Changing a minibinder against a Planococcaceae group-specific protein

The target is a group-specific protein from Planococcaceae.

Target sequence: MGQLLQLNEAQLEGMIREELRQRLNHLEHRHTFWDLPELERQTCMSRSFILDQFFYDDRFKKIRFKIGAKWYMPAKETEEFLLTWLRERQER

Starting minibinder: SSNLSDEQLSQFIQSLISLGIQLADFLESQGQDPEKNPTYQRLMNFIQDLMAELIRRQGGAAAADDADADVPDDEERRRRLRQNQ

Co-folded model of the target and the binder:
Amino acid sequence: MGQLLQLNEAQLEGMIREELRQRLNHLEHRHTFWDLPELERQTCMSRSFILDQFFYDDRFKKIRFKIGAKWYMPAKETEEFLLTWLRERQER
Amino acid sequence: SSNLSDEQLSQFIQSLISLGIQLADFLESQGQDPEKNPTYQRLMNFIQDLMAELIRRQGGAAAADDADADVPDDEERRRRLRQNQ
């Protein structure tokens, strides 16, 4: 009984991989691209802080897009940029 | 074709954004300004068109109003800074 209930490594890896896939799909489905209000909400930063501190950073310019009268950015690349940018601020 | 799912279109856009970053980095390494490079501009315009399509699919009525109308692009920002100098 105990050995039959003990999952082999391939079964355990498959279960973990499927759980991770489901979590990643959920995150991707939720917010693939942000507009500026969403960036404010996700970061807890004000619009004036964003505009003053990093909106015009050369790295961020490569991933933000004006569509009509609104600004959009990909959530993943924005998070990666912000983690790097925050680390740089801490190291100063 | 235009039959890509929202998820497939989103993944395609993200791949193109990554390609755009690589192209910009290459151009900069060659001493060029990506903003003045026609290939880079065409890629960025293509990405913008695809993002506009994705946003339209996901409820584009909200995108017709402009919560960010007072946020200048780079050209307008530089113009405003020159006027204040």

All structures here, and whether each change helps or harms binding, come from computation and have not been checked by measurement.

1. The first candidate puts asparagine in place of the binder's Ile17 and phenylalanine in place of Leu54. Ile17, in helix 1, rests against the target's Ile63, Phe65 and Pro74, and Leu54, in helix 2, against its Phe33. The pair is predicted to impair binding severely, leaving the starting design as the current lead. No reliable bound arrangement emerges. A polar amide on a hydrophobic patch and a bulkier ring beside Phe33 are both plausible causes.

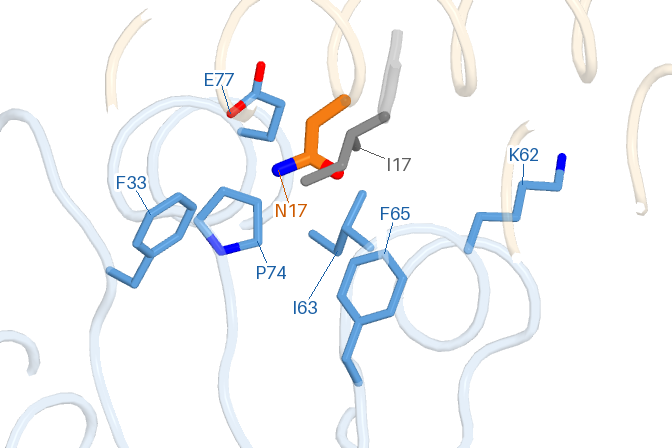
Asparagine in place of Ile17 near the target's Ile63, Phe65 and Pro74, with the old side chain gray, the new one orange and target residues blue. Only one of the repeated predictions is pictured each time, with dashes for its possible hydrogen bonds; the text counts only contacts that most of the models share.

2. Threonine goes in place of Ile47, a helix 2 residue lying against the target's Phe65. Predicted binding holds steady, and the change is not kept. Threonine still meets the ring, so a smaller branched side chain seems sufficient.

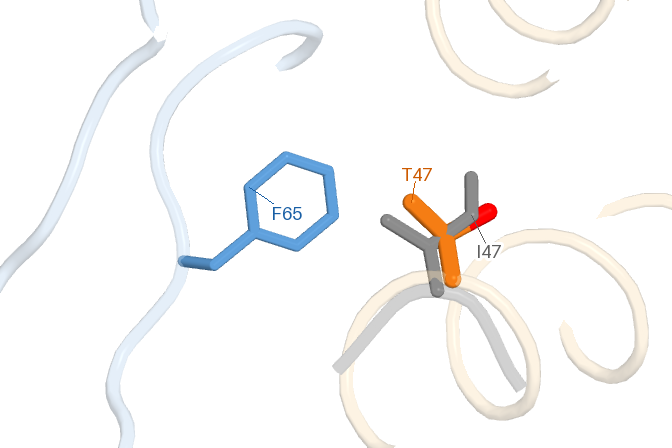
Threonine in place of Ile47, beside the target's Phe65.

3. This candidate has aspartate in place of Glu7, which sits in helix 1 without lasting target contact. Binding is predicted to stay much the same, and Glu7 remains. Aspartate keeps the charge and likewise finds no partner.

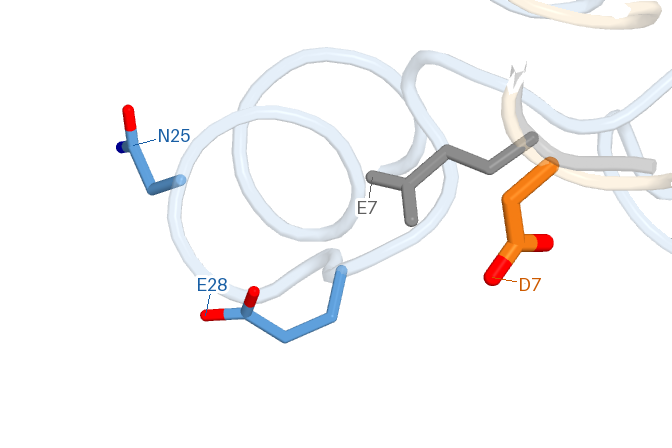
Aspartate in place of Glu7, with the target's Asn25 and Glu28.

4. Tyrosine is tried in place of Ala63, a loop residue that only grazes the target's Lys70. The prediction shows no real difference, so alanine stays. The ring makes no stable contact, which suggests that added bulk here has nothing to rest on.

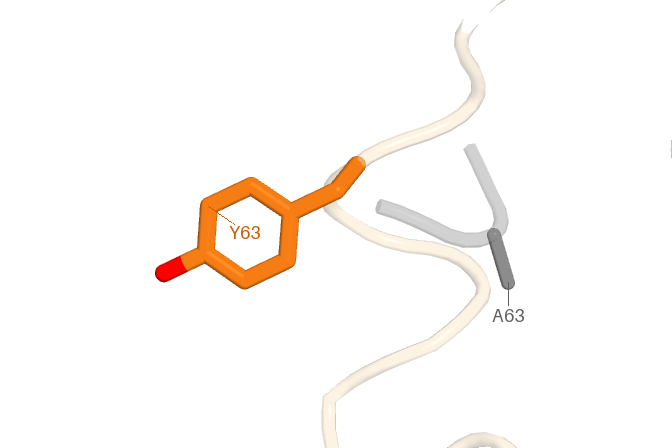
Tyrosine in place of Ala63, with the old binder overlaid on the new pose and no target residue close enough to draw.

5. Next comes lysine in place of the binder's Glu28, which forms a salt bridge from helix 1 to the target's Lys62. The change is predicted to impair binding and is dropped. The complex can no longer be modelled with confidence, probably because two positive charges now face each other where opposite charges had paired.

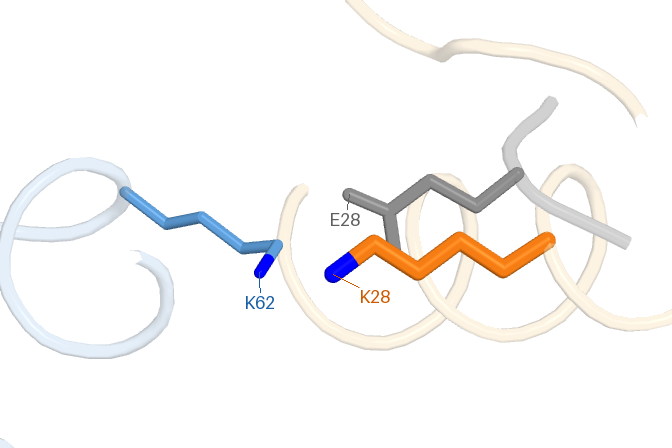
Lysine in place of the binder's Glu28, with the target's Lys62.

6. Aspartate goes in place of Glu35, a loop residue with no persistent target contact. This is predicted to improve binding, and the candidate becomes the current lead. Asp35 forms a salt bridge with the target's Lys61, while the binder's Asp74 loses its own bridge to that lysine. The charge is unchanged, so the shorter side chain presumably positions it better.

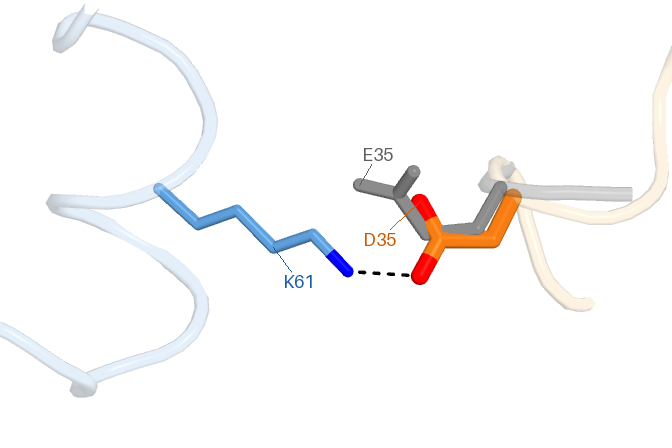
Aspartate in place of Glu35 beside the target's Lys61, with the old binder overlaid on the new pose.

7. Two leucines enter, in place of Phe46 in helix 2 and the binder's Ala69 in a loop. Phe46 has no regular target contact, and the alanine just brushes the target's own Ala69. Together they leave predicted binding about level, and neither is kept. Neither leucine settles on the target, so their hydrophobic surface apparently goes unused there.

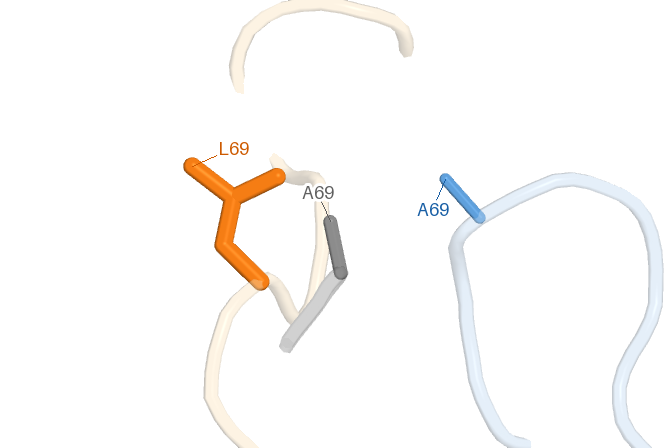
Leucine in place of the binder's Ala69, near the target's Ala69.

8. This candidate combines glutamine in place of Ser10, in helix 1, with methionine in place of the binder's Ala69. In the current lead they only skim the target's Phe33 and Ala69, respectively. Binding is predicted to be essentially unchanged, and both are set aside. Gln10 hydrogen-bonds to the backbone of the target's His31, Met69 remains marginal, and the binder's Ile17 loses contact with the target's Ile63. A new hydrogen bond need not pay, since its partners must give up bonds to water.

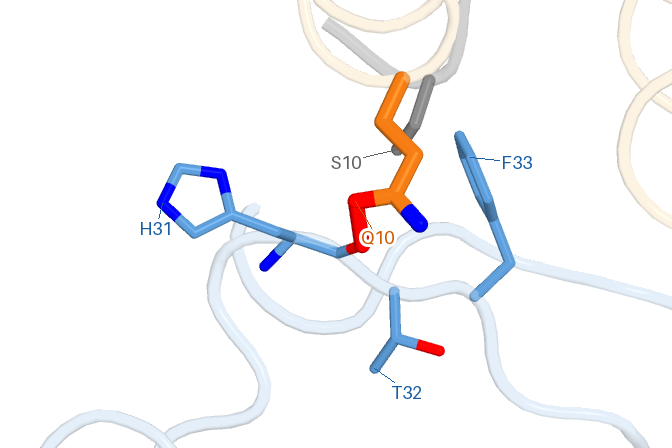
Glutamine in place of Ser10, with the target's His31, Thr32 and Phe33.

9. Arginine is put in place of Met44, which lies in helix 2 against the target's Phe65. The change is predicted to improve binding and joins Asp35 in the current lead. Arg44 keeps the Phe65 contact and hydrogen-bonds to the backbone of the target's Lys61, Lys62 and Arg64. Elsewhere, the binder's Gln48 gains contact with Phe65 and Asp74 regains its bridge to Lys61, although Ile17 leaves Ile63. Arginine probably fits because its hydrocarbon stem can cover the ring while its tip donates hydrogen bonds to backbone carbonyls, even among positively charged residues.

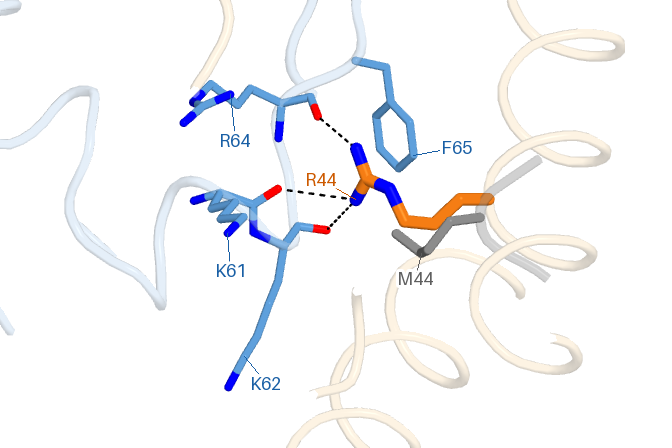
Arginine in place of Met44, with the target's Lys61, Lys62, Arg64 and Phe65.

10. Glutamine goes in place of Met51, and threonine in place of Arg77. Met51, in helix 2, nestles among the target's Phe33, Phe65, Ile67 and Tyr72, while Arg77, in helix 3, leans on its Tyr56. The combination is predicted to impair binding sharply and is discarded. Gln51 retains only Phe65 and Ile67, Thr77 has no steady partner, and the binder's Asp74 loses its bridges to the target's Lys61 and Arg64. New contacts elsewhere, including a bridge from the binder's Asp73 to the target's Lys66, do not compensate. A polar amide in a hydrophobic cluster is a likely cost, but the two changes cannot be separated.

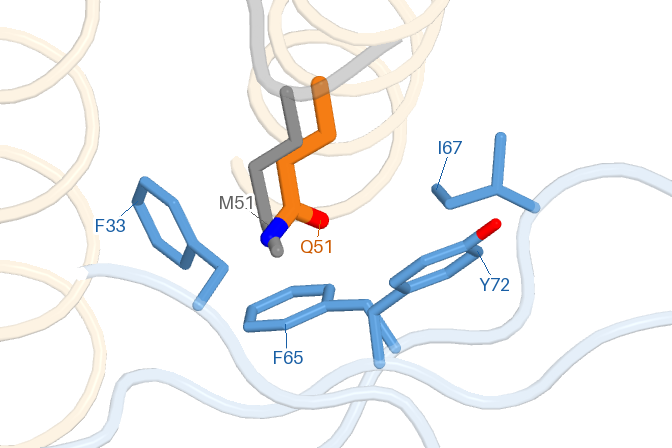
Glutamine in place of Met51, among the target's Phe33, Phe65, Ile67 and Tyr72.

11. Here phenylalanine stands in place of Gln48, a helix 2 residue that touches the target's Phe65 and hydrogen-bonds to the backbone of its Lys66. It is predicted to impair binding, so glutamine stays. Phe48 lies against Lys66 and Ile67, with neither original contact. A broad, rigid ring may fit this strand less well than a flexible chain.

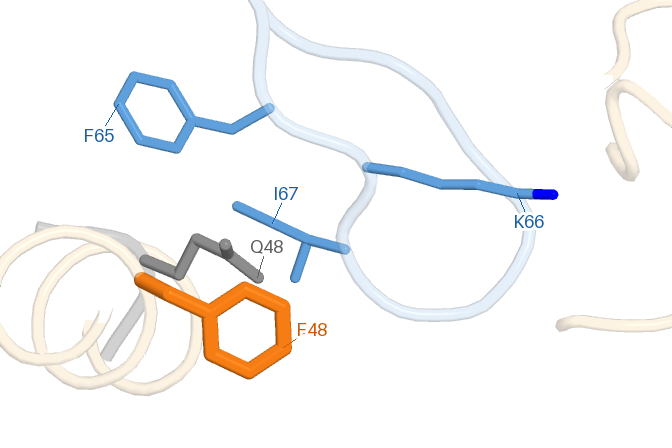
Phenylalanine in place of Gln48, with the target's Phe65, Lys66 and Ile67.

12. Arginine is tried in place of Asn45, in helix 2, which has no enduring target contact. Predicted binding hardly moves, and the change is left out. Although next to Arg44, this arginine finds no partner, probably because each step along a helix points the side chain in a different direction.

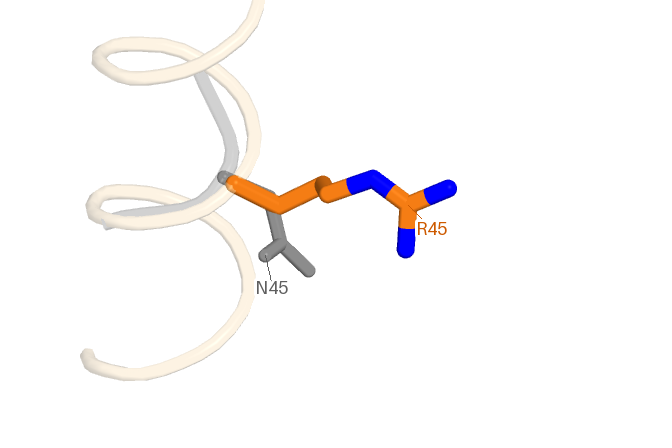
Arginine in place of Asn45, with no target residue close enough to draw.

13. This candidate has threonine in place of Ile55, which rests on the target's Tyr72 from helix 2. The change is predicted to impair binding and is not adopted. Thr55 scarcely reaches the ring, and the binder's Asp74 loses its bridge to the target's Lys61. Weaker hydrophobic packing on Tyr72 is a likely explanation.

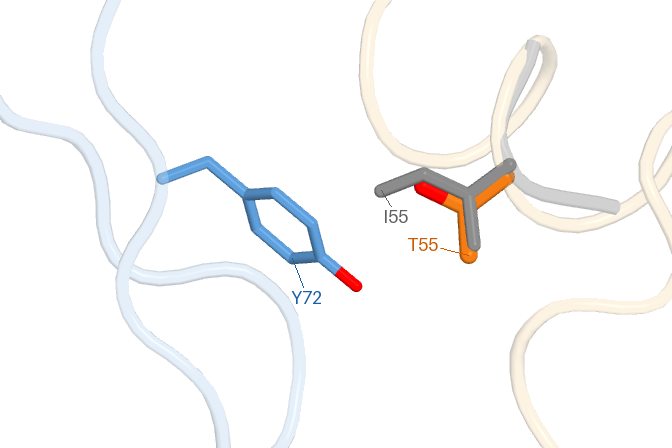
Threonine in place of Ile55 near the target's Tyr72, with the old binder overlaid on the new pose.

14. Proline goes in place of Ala62, a loop residue without consistent target contact. No appreciable shift in binding is predicted, and alanine remains. Proline also stays clear of the target. The bridge from the binder's Asp74 to the target's Lys61 disappears again, suggesting that its loss alone costs little.

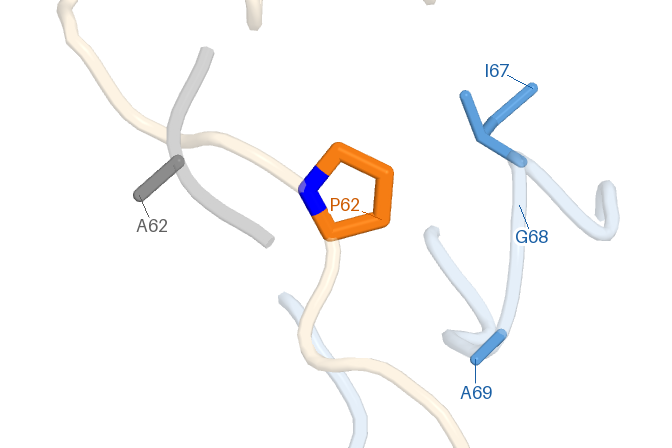
Proline in place of Ala62 near the target's Ile67, Gly68 and Ala69, with the old binder overlaid on the new pose.

15. Valine is put in place of Ile55, the binder's contact with the target's Tyr72. Binding is predicted to be comparable, and the current lead keeps isoleucine. Valine maintains the contact. It is about the size of threonine but has a methyl where threonine has a hydroxyl, so nonpolar character seems to matter more here than length.

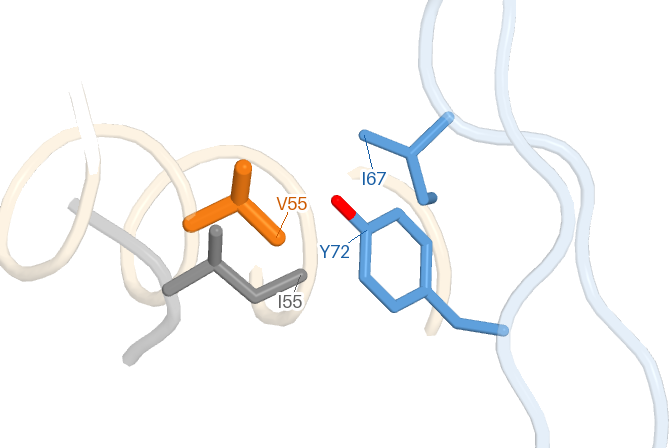
Valine in place of Ile55, with the target's Ile67 and Tyr72.

16. This candidate pairs arginine in place of Gln48 with serine in place of Asp68. Gln48 meets the target's Phe65 and the backbone of Lys66. Asp68, in a loop, touches the target's Leu36, Lys70 and Trp71, hydrogen-bonds to the Trp71 backbone and forms a salt bridge with Arg47. Predicted binding comes out about even, and neither change is retained. Arg48 rests on the target's Ile67, Ser68 bonds only to the backbone of the target's Ala69, and the binder's Asp70 also loses its bridge to Arg47. The contacts do not explain why so much can be lost at no apparent cost.

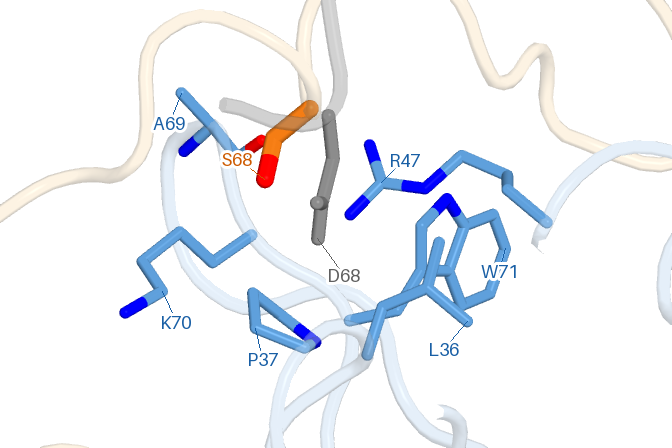
Serine in place of Asp68, with the target's Leu36, Arg47, Ala69, Lys70 and Trp71.

17. Tyrosine goes in place of Ile17, which now lies against the target's Phe65 and Pro74. On its own, this is predicted to impair binding greatly, and it is rejected. No trustworthy bound pose is found. Taken with the first candidate, this suggests a snug hydrophobic site with little tolerance for extra bulk or polar groups.

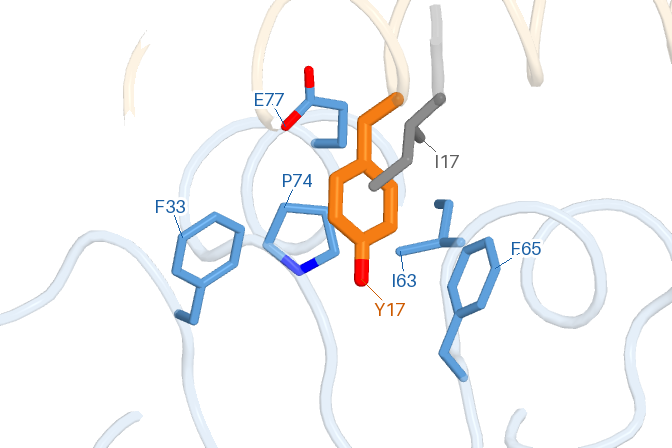
Tyrosine in place of Ile17, with the target's Phe33, Ile63, Phe65 and Pro74.

18. Helix 1 receives alanine in place of Glu7 and leucine in place of Gln14. Glu7 has no lasting contact, and Gln14 only brushes the target's Thr32, Phe33, Lys76 and Glu77. The pair is predicted to improve binding, and both changes enter the current lead. Leu14 settles against Phe33 and Ala7 stays off the target, while Arg44 gives up its bond to the backbone of the target's Lys62. Extra hydrophobic cover for Phe33 is a plausible reason, though neither change is tested alone.

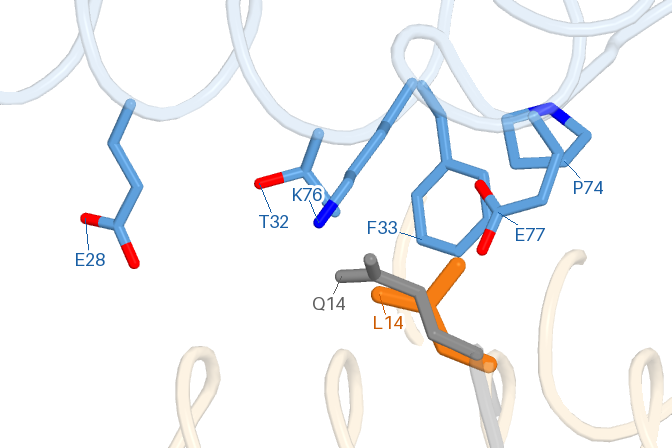
Leucine in place of Gln14, with the target's Thr32, Phe33, Lys76 and Glu77.

19. Methionine is tried in place of Gln48, whose contact in the current lead is with the target's Phe65. Binding is predicted to remain similar, so glutamine stays. Met48 touches both Phe65 and Ile67. Glutamine, methionine and arginine (the last tested alongside another change) are all flexible, which may explain why they are tolerated where phenylalanine is not.

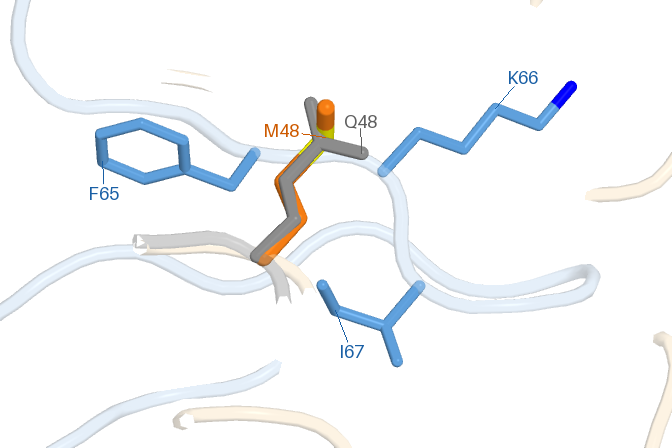
Methionine in place of Gln48, with the target's Phe65, Lys66 and Ile67.

The best design overall is candidate 18, which carries Ala7, Leu14, Asp35 and Arg44. Its interface is modelled with confidence, and it is predicted to bind far better than the starting design.

Final sequence: SSNLSDAQLSQFILSLISLGIQLADFLESQGQDPDKNPTYQRLRNFIQDLMAELIRRQGGAAAADDADADVPDDEERRRRLRQNQ

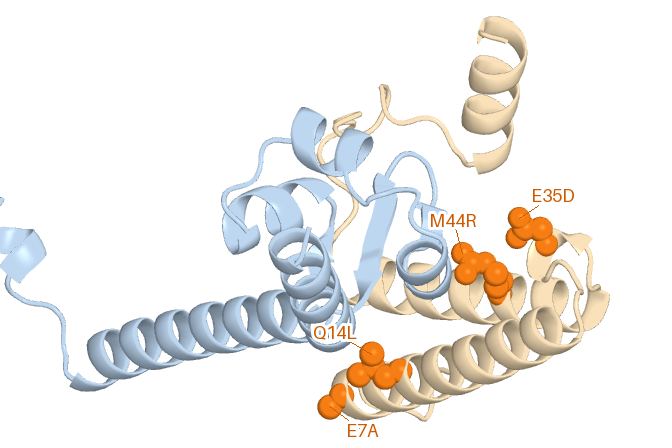
The whole final complex, with the target pale blue, the binder pale orange and the side chains that differ from the start as orange spheres.

For this target, the predictions favor nonpolar side chains covering its Phe33, Phe65, Ile67, Tyr72 and Pro74. On the binder, that means isoleucine at 17, methionine at 51, leucine at 14 and 54, and isoleucine or valine at 55, although the evidence at 14, 51 and 54 comes from paired changes. Position 47 accepts threonine, and 48 suits a flexible chain.

Around this core, the predictions favor acidic residues facing the target's lysines, with Glu28 joining Asp25 at Lys62 and Asp35 meeting Lys61. They also favor arginine at binder position 44, which reaches both Phe65 and the nearby backbone. The binder's later loop and helix 3 contact the target's Arg47, Tyr56 and Trp71, but the bridges to Arg47 appear dispensable in the one candidate that removes them. The changes to avoid are bulk or polarity at binder position 17, a positive charge at 28, an aromatic ring at 48, and polar side chains at 55 and probably 51.